# A minibinder against a PssE/Cps14G family glycosyltransferase

The target is a bacterial polysaccharide biosynthesis glycosyltransferase of the PssE/Cps14G family, or possibly one domain of it. The binder is a helical miniprotein of 91 residues.

Target sequence: MKILVTIGSMVEKKFTRLFHIIDELCEENALDGSQLIAQSGFDNYIPRNFKAFDMLADEEFKKLIDESDLIITHAGTGTVTACLKRNKKVIVFPRMAKYDEHYDDHQLELANLFIKNNYVLCAKNKEELMKCIKELDLFTPQKFVSNNSKINKLVIDFIEK

Starting binder: SVEEGFKRELEEIIEELEKLLKDHPDAFRILKNYFRYAFRNGQPMEAILKEVSIIVDASGVKFSDEALVELARIVAKFIELMERRARARAQ

Modelled complex:
């Protein structure tokens, strides 16, 4: 099972907690680190059990999504929608302000719609992440359909008279 | 003050949104919180359009064509408020 882990590109906030959890799961043989790659962004963490890269061009990132069986993501809505449009199973592991991982929790609120409507699984700690991974084969996500262009056109029509 | 007037307009827009989404309280709450975030942070039109469409798609709400047009009108009203506010601050 090939896994892509992504934490976005936020410069001022670290998300080391997720990478520590991933290393621990690899050491416990709950994950195969040889089949896992992470986008570490600007985080200084040096993984012991998996490969990491800092940033990729948008096209290369989309190729990694296509090659992956599972995406574990910080819950950036752009990343989540890109994965869902590609019919990928997604576990969101949100950045949280209480751990100084983000300035506020508005991304968590946006992620809650995806979670509530059965588009993604959510994990906020190691135990929840392991549970999501164990239950992944039983997870049947709702098919995501985007209507972005429809609402945008209507809004623009109102603004332009 | 002028800024208090803009905040009053924001709350009126949120009331319209609440009436439209009265049967979908989670969608209303997320959109309301986003409008307040965007207002506070001066988000541009392109960001507002993108985020609203993602919230709508993620909500699972099946909008009739009439309801979708009404939502679009409310979003347009919010964008126009944001543009007037930006112009007032620039003098």
């Amino acid at each position: 099972m090939k896994i892509l882990v992504t934490i976005g590109s936020m410069v001022e906030k670290k998300f080391t907690r997720l990478f520590h959890i991933i290393d621990e799961l690899c050491e416990e043989n709950a994950l195969d680190g040889s089949q896992l790659i992470a986008q570490s962004g600007f985080d200084n963490y040096i993984p012991r059990n998996f490969k990491a890269f800092d940033m990729l061009a948008d096209e290369e990132f989309k190729k990694l999504i296509d090659e992956s069986d599972l995406i574990i993501t910080h819950a950036g809505t752009g990343t989540v929608t890109a994965c869902l449009k590609r019919n990928k199973k997604v576990i969101v592991f949100p950045r949280m302000a209480k751990y100084d991982e983000h300035y506020d929790d508005h991304q968590l609120e946006l992620a809650n719609l995806f979670i509530k409507n059965n588009y993604v699984l959510c994990a906020k700690n190691k135990e929840e992440l392991m549970k999501c991974i164990k239950e992944l084969d039983l997870f049947t996500p709702q098919k995501f359909v985007s209507n972005n262009s429809k609402i945008n056109k209507l809004v623009i029509d109102f603004i332009e008279k | 003050s002028v800024e208090e007037g803009f905040k009053r307009e924001l709350e009126e827009i949120i009331e319209e949104l609440e009436k439209l989404l009265k049967d979908h309280p989670d969608a209303f709450r997320i959109l309301k919180n986003y409008f307040r975030y965007a207002f506070r942070n001066g988000q541009p039109m392109e960001a507002i359009l993108k985020e609203v469409s993602i919230i709508v798609d993620a909500s699972g709400v099946k909008f009739s064509d009439e309801a979708l047009v009404e939502l679009a009108r409310i979003v347009a009203k919010f964008i126009e408020l944001m543009e007037r506010r930006a112009r007032a601050r620039a003098q």

The site is mostly helical. Binder helix 2 lies beside the target helix carrying Glu109, Leu113 and Lys116, which follows a loop containing Tyr103. Helix 3 crosses the middle of the site, meeting target Thr77, Thr81, Phe114 and Phe144. Helix 4 runs along the target's C-terminal helix, from Lys150 to Ile159.

All structures and binding effects here are computed, and none is measured. Each variant is compared with the template, meaning the best design up to that point.

## The middle of the site and the target's C-terminal helix

The first substitution is D57A in helix 3, where binder Asp57 touches target Phe144 and hydrogen-bonds to Ser146 and the backbone of Asn147. What follows is a predicted gain in binding, and the variant becomes the template. Ala57 gives up the hydrogen bonds but still meets Phe144 and Ser146. Those bonds may not have repaid the cost of stripping water from a carboxylate.

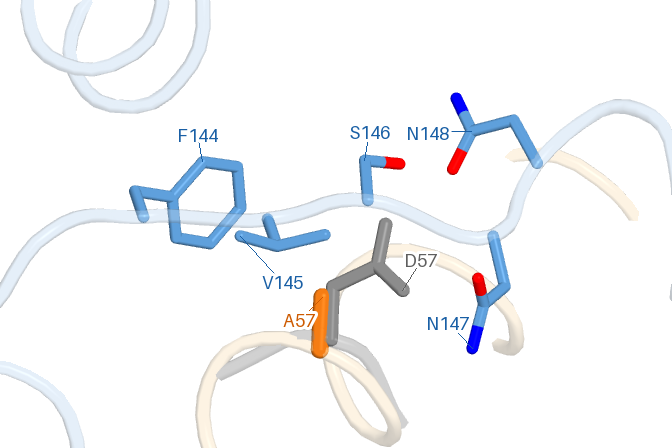
D57A, with the old side chain in gray, the new one in orange, and target residues including Phe144, Ser146 and Asn147 in blue. In every panel, a dashed line is a polar contact in that particular model; some don't hold up in repeat predictions, and the text doesn't count them.

In helix 4, R73W replaces an arginine that rests against target Phe158. Computed against the template, the outcome is negative, so Arg73 stays. The variant cannot be placed reliably on the target, which leaves no contacts from which to read a cause.

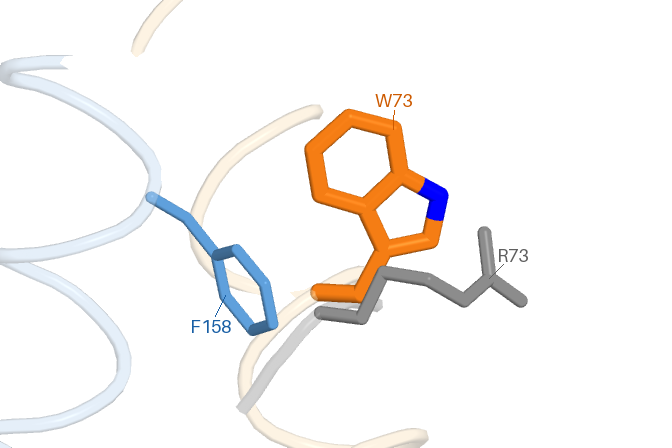
R73W beside target Phe158.

Binder Ile54, in helix 3, touches target Thr77, Thr81 and Phe114, and I54L moves its branch point outward. The substitution is worth a look because it leaves predicted binding about where it was. Leu54 keeps Thr77 and Phe114 but lets go of Thr81, while other contacts come and go nearby. Either isomer seems acceptable here, and the template retains isoleucine.

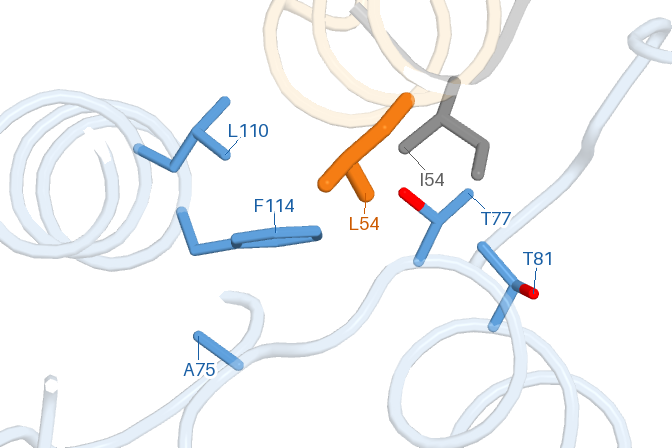
I54L among target residues including Thr77, Thr81 and Phe114.

A turn further along, A58I enlarges an alanine that touches target Leu113 and Phe114 and whose backbone hydrogen-bonds to Asn117. Predicted affinity turns out higher, and Ile58 is carried forward. It keeps those interactions and also reaches target Tyr119 and Phe144. The likely explanation is that a methyl group leaves this largely aromatic hollow underfilled, and isoleucine buries more of it.

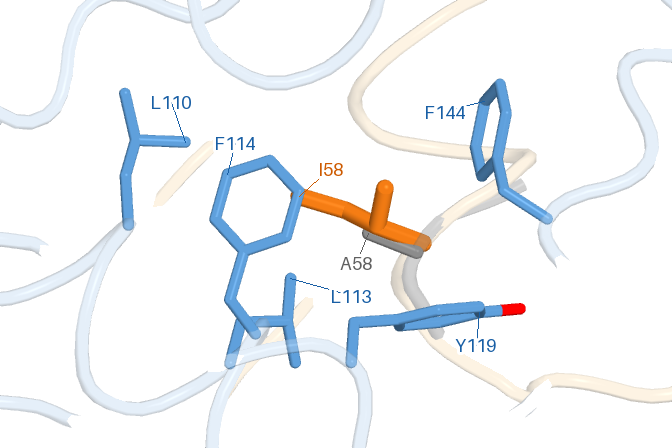
A58I with target Leu110, Leu113, Phe114, Tyr119 and Phe144.

I58V then takes one carbon from that isoleucine, set among target Leu113, Phe114, Tyr119 and Phe144. Judged against the template, it confers weaker modelled binding, and Ile58 remains. Valine has the same neighbours and the same backbone hydrogen bond, so the contacts alone do not explain the loss. Perhaps it fills the space less snugly.

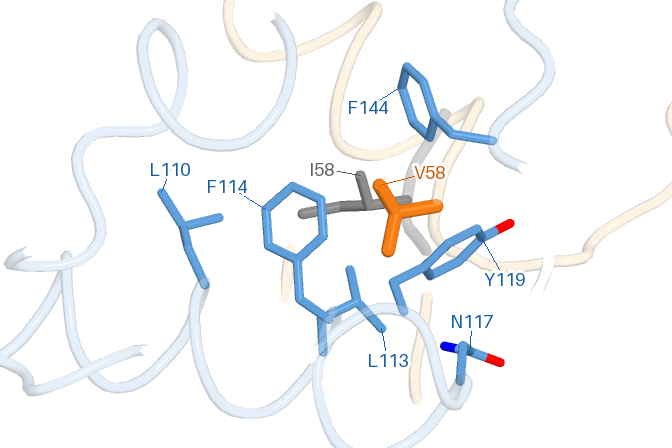
I58V with target residues including Leu113, Phe114, Asn117 and Tyr119.

The next variant combines A57L and A76L, at binder alanines that touch target Phe144 and Phe158 respectively. The calculations indicate that the pair strongly disfavors complex formation, and both alanines stay. Leu57 still meets Phe144 and Leu76 adds target Ile159, but binder Ile58 loses Phe144, and binder Leu68 and Val69 lose target Leu154 and Phe158 respectively. Extra bulk may be wedging the helices off the surface, though neither leucine can be blamed individually.

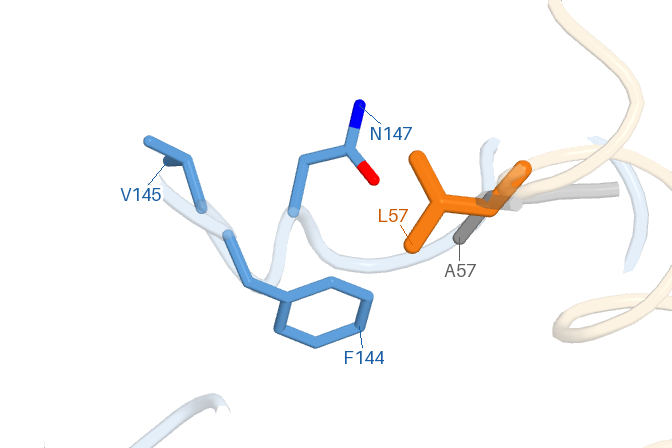
A57L next to target Phe144, Val145 and Asn147.

## Helix 2 and the surfaces around target Thr77 and Phe158

A27L alters a helix 2 alanine that has no lasting contact with the target. The predicted result is enhanced binding, and Leu27 joins the template. The leucine also stays clear of the target, and the only shift is that binder Ile54 loses target Thr81, so the interface offers no explanation. Better packing within the binder is one possibility.

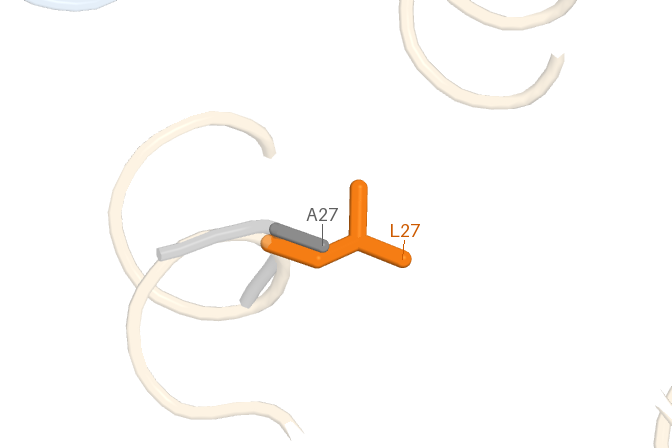
A27L, with no target residue near enough to be drawn.

Back in helix 3, E51L removes a glutamate that lies against target Thr77 and hydrogen-bonds to both it and His106. Compared with the template, the computed outcome is negative, and Glu51 is kept. Leu51 touches Thr77 and target Leu110, but its side chain cannot accept hydrogen bonds. The added nonpolar contact apparently fails to make up for leaving these polar target groups without their partner.

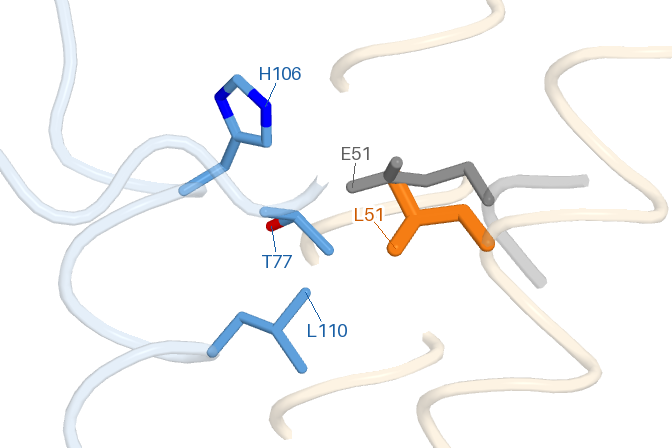
E51L with target Thr77, His106 and Leu110.

Y34I and V75I come together, the first where helix 2 touches target His106 and the second where helix 4 touches target Val155. The pair is instructive because predicted binding hardly moves, and neither is adopted. Ile75 gains target Ile151, whereas Ile34 only grazes His106. Elsewhere, the losses include a salt bridge from binder Arg40 to target Asp104. Gains and losses may cancel, or both substitutions may matter little.

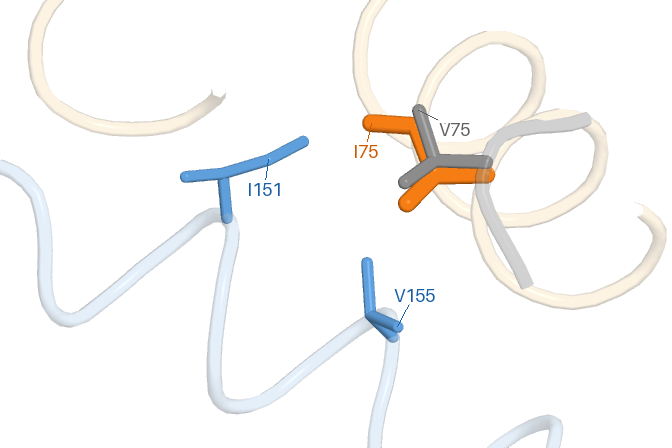
V75I with target Ile151 and Val155.

I54L now returns alongside E80L. In this template binder Ile54 touches only target Thr77, while Glu80 in helix 4 just brushes target Phe158 and Ile159. Modelled affinity comes out higher, and both are carried forward. Leu54 spans Thr77 and Thr81, Leu80 settles against Ile159, and binder Ile58 trades target Phe144 for Thr81. Leucine plausibly suits the hydrophobic end of the target helix better than a carboxylate does. I54L alone was neutral, but that was before Ile58 was present, so the credit cannot be assigned to E80L.

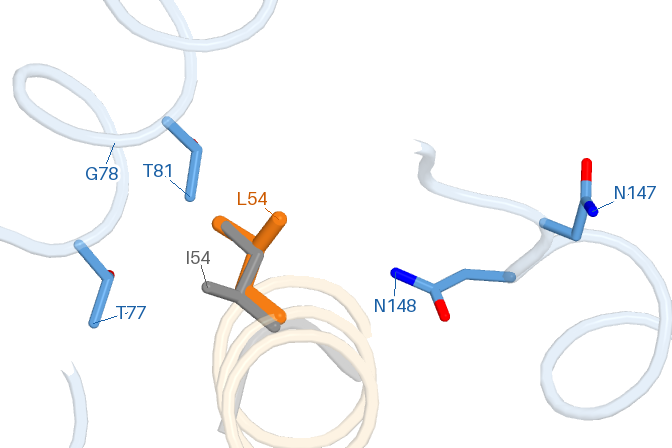
I54L with target residues including Thr77, Thr81 and Asn148.

R73Y puts another aromatic side chain in place of the binder arginine lying on target Phe158. Set against the template, it gives diminished predicted binding, and Arg73 again stays. Tyr73 still touches Phe158, so no lost contact accounts for the result. Since tryptophan also fares worse, the position may prefer a flexible chain that can rest on the ring while holding its charge in water.

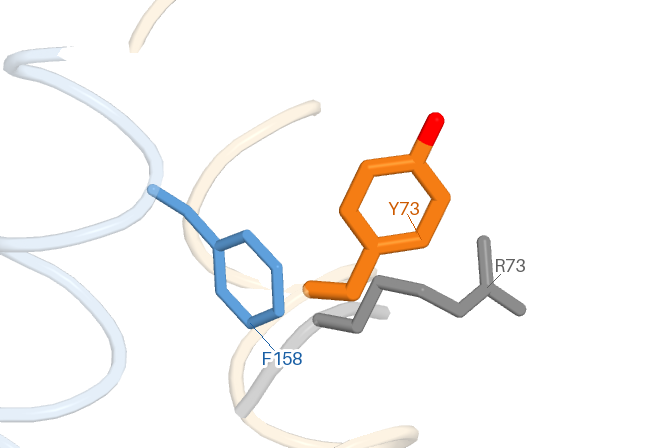
R73Y beside target Phe158.

## Helix 2 and the target's Tyr103 loop

I30A and N41M both fall in helix 2, where Ile30 touches target Glu109 and Leu113 and Asn41 has no regular partner on the target. The calculations indicate that together they favor complex formation, and both enter the template. Ala30 keeps Leu113, and Met41 reaches target Tyr103. Between them, binder Asn33 gains target His106, and binder Tyr37 gains target His102 and Asp104. A smaller residue may let the helix settle closer while methionine supplies a pliable surface for the ring, but their contributions cannot be separated.

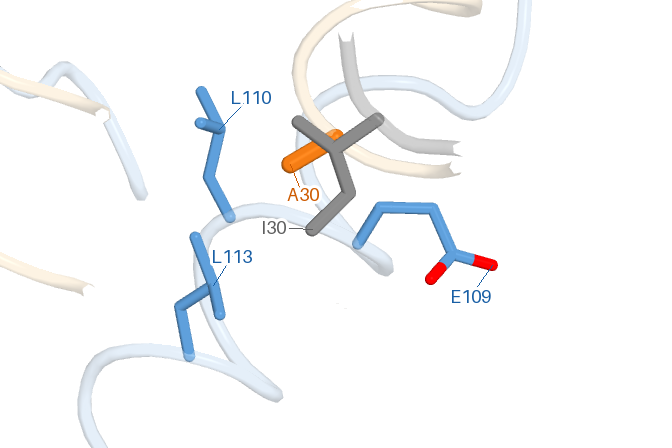
I30A with target Glu109, Leu110 and Leu113.

R40G removes the side chain of binder Arg40, which also lies against target Tyr103. What follows is no appreciable effect on predicted binding, and the template keeps arginine. Gly40 makes no persistent target contact. The arginine's contribution seems dispensable, perhaps because the neighbouring Met41 already covers the ring.

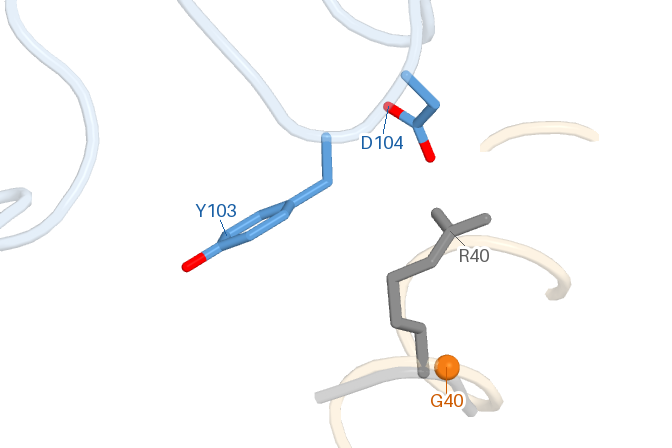
R40G near target Tyr103 and Asp104.

## Polar contacts and packing along helices 3 and 4

E51V and D65L together replace two binder carboxylates: Glu51, hydrogen-bonded to target Thr77, and Asp65, in a salt bridge with target Lys150. The computed outcome is strongly negative, and both acids are retained. Neither new side chain holds a contact with the target, and binder Arg40, Ala57 and Ser59 lose contacts too. Giving up polar pairings without new packing in their place is the likely cause. That agrees with E51L, although Asp65 is never tested alone.

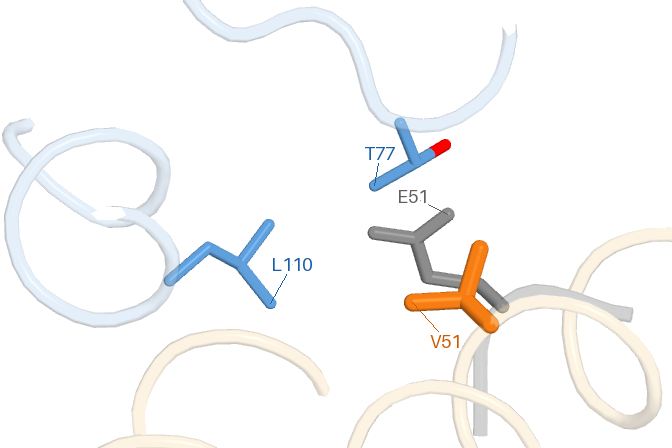
E51V with target Thr77 and Leu110.

L49M changes a helix 3 leucine that sits against target Asn152, Val155 and Ile156. It is worth noting because modelled binding stays about the same, and Leu49 is kept. Methionine meets the same residues, although binder Leu80 loses target Ile159. This patch appears to accept either nonpolar chain.

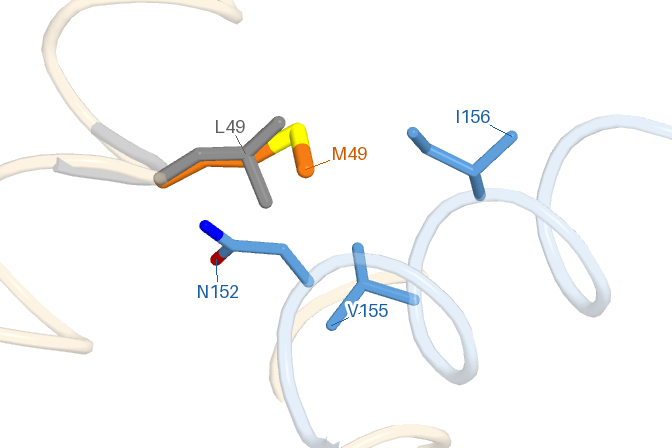
L49M with target Asn152, Val155 and Ile156.

S53T adds a methyl group to binder Ser53, which touches and hydrogen-bonds to target Asn148. Predicted affinity turns out essentially unchanged, so serine stays. Thr53 keeps the contact without the hydrogen bond, and binder Met45 picks up target Ile159. Either that bond is worth little or the new contact offsets its loss.

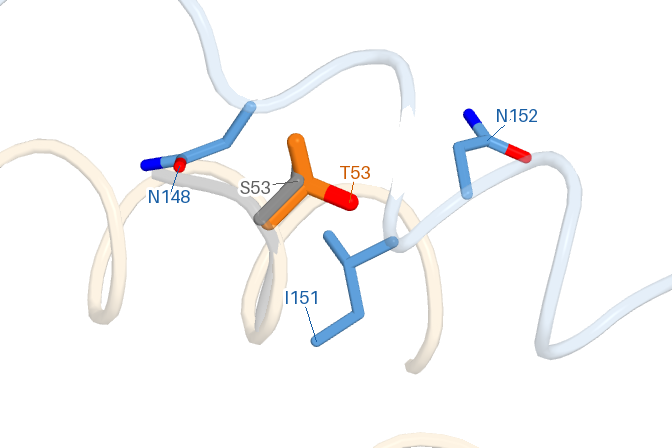
S53T with target Asn148, Ile151 and Asn152.

## The whole interface

The best design carries A27L, I30A, N41M, I54L, D57A, A58I and E80L. It ranks far above the start in predicted binding, and its interface is modelled with confidence.

Final binder: SVEEGFKRELEEIIEELEKLLKDHPDLFRALKNYFRYAFRMGQPMEAILKEVSLIVAISGVKFSDEALVELARIVAKFILLMERRARARAQ

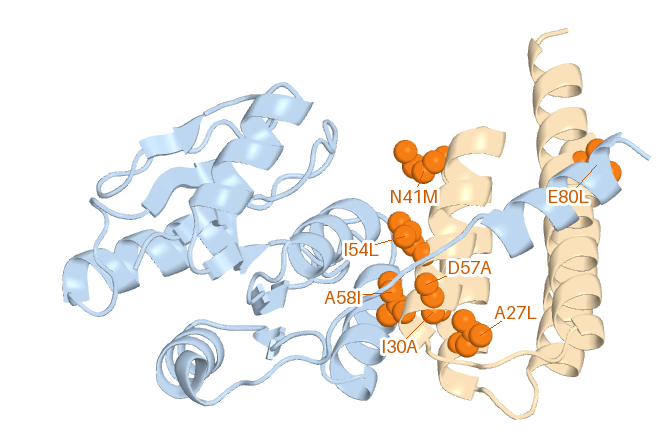
The final complex, with the target in pale blue, the binder in pale orange and side chains that differ from the start as orange spheres.

In the middle of the site, the predictions favor nonpolar side chains of carefully matched size. Binder position 58 does better with isoleucine than with alanine or valine against target Leu113 and Phe114, while position 57 does better with alanine than with aspartate. Positions 49 and 54 tolerate conservative nonpolar swaps.

On the flanks, the predictions favor Ala30 together with Met41, which reaches target Tyr103, and Leu80 against target Ile159 together with Leu54. Binder Leu27 is also preferred, without a steady target contact. Binder Leu68, Val69, Ala72, Val75, Ala76 and Ile79 form a hydrophobic face for the target's C-terminal helix, though most of these are never varied.

The predictions also favor keeping some charged binder residues: Glu51 at target Thr77, Arg73 at target Phe158 and, less certainly, Asp65 at target Lys150. The changes they argue against are nonpolar replacements for Glu51, tryptophan or tyrosine at position 73, and leucines at positions 57 and 76 together.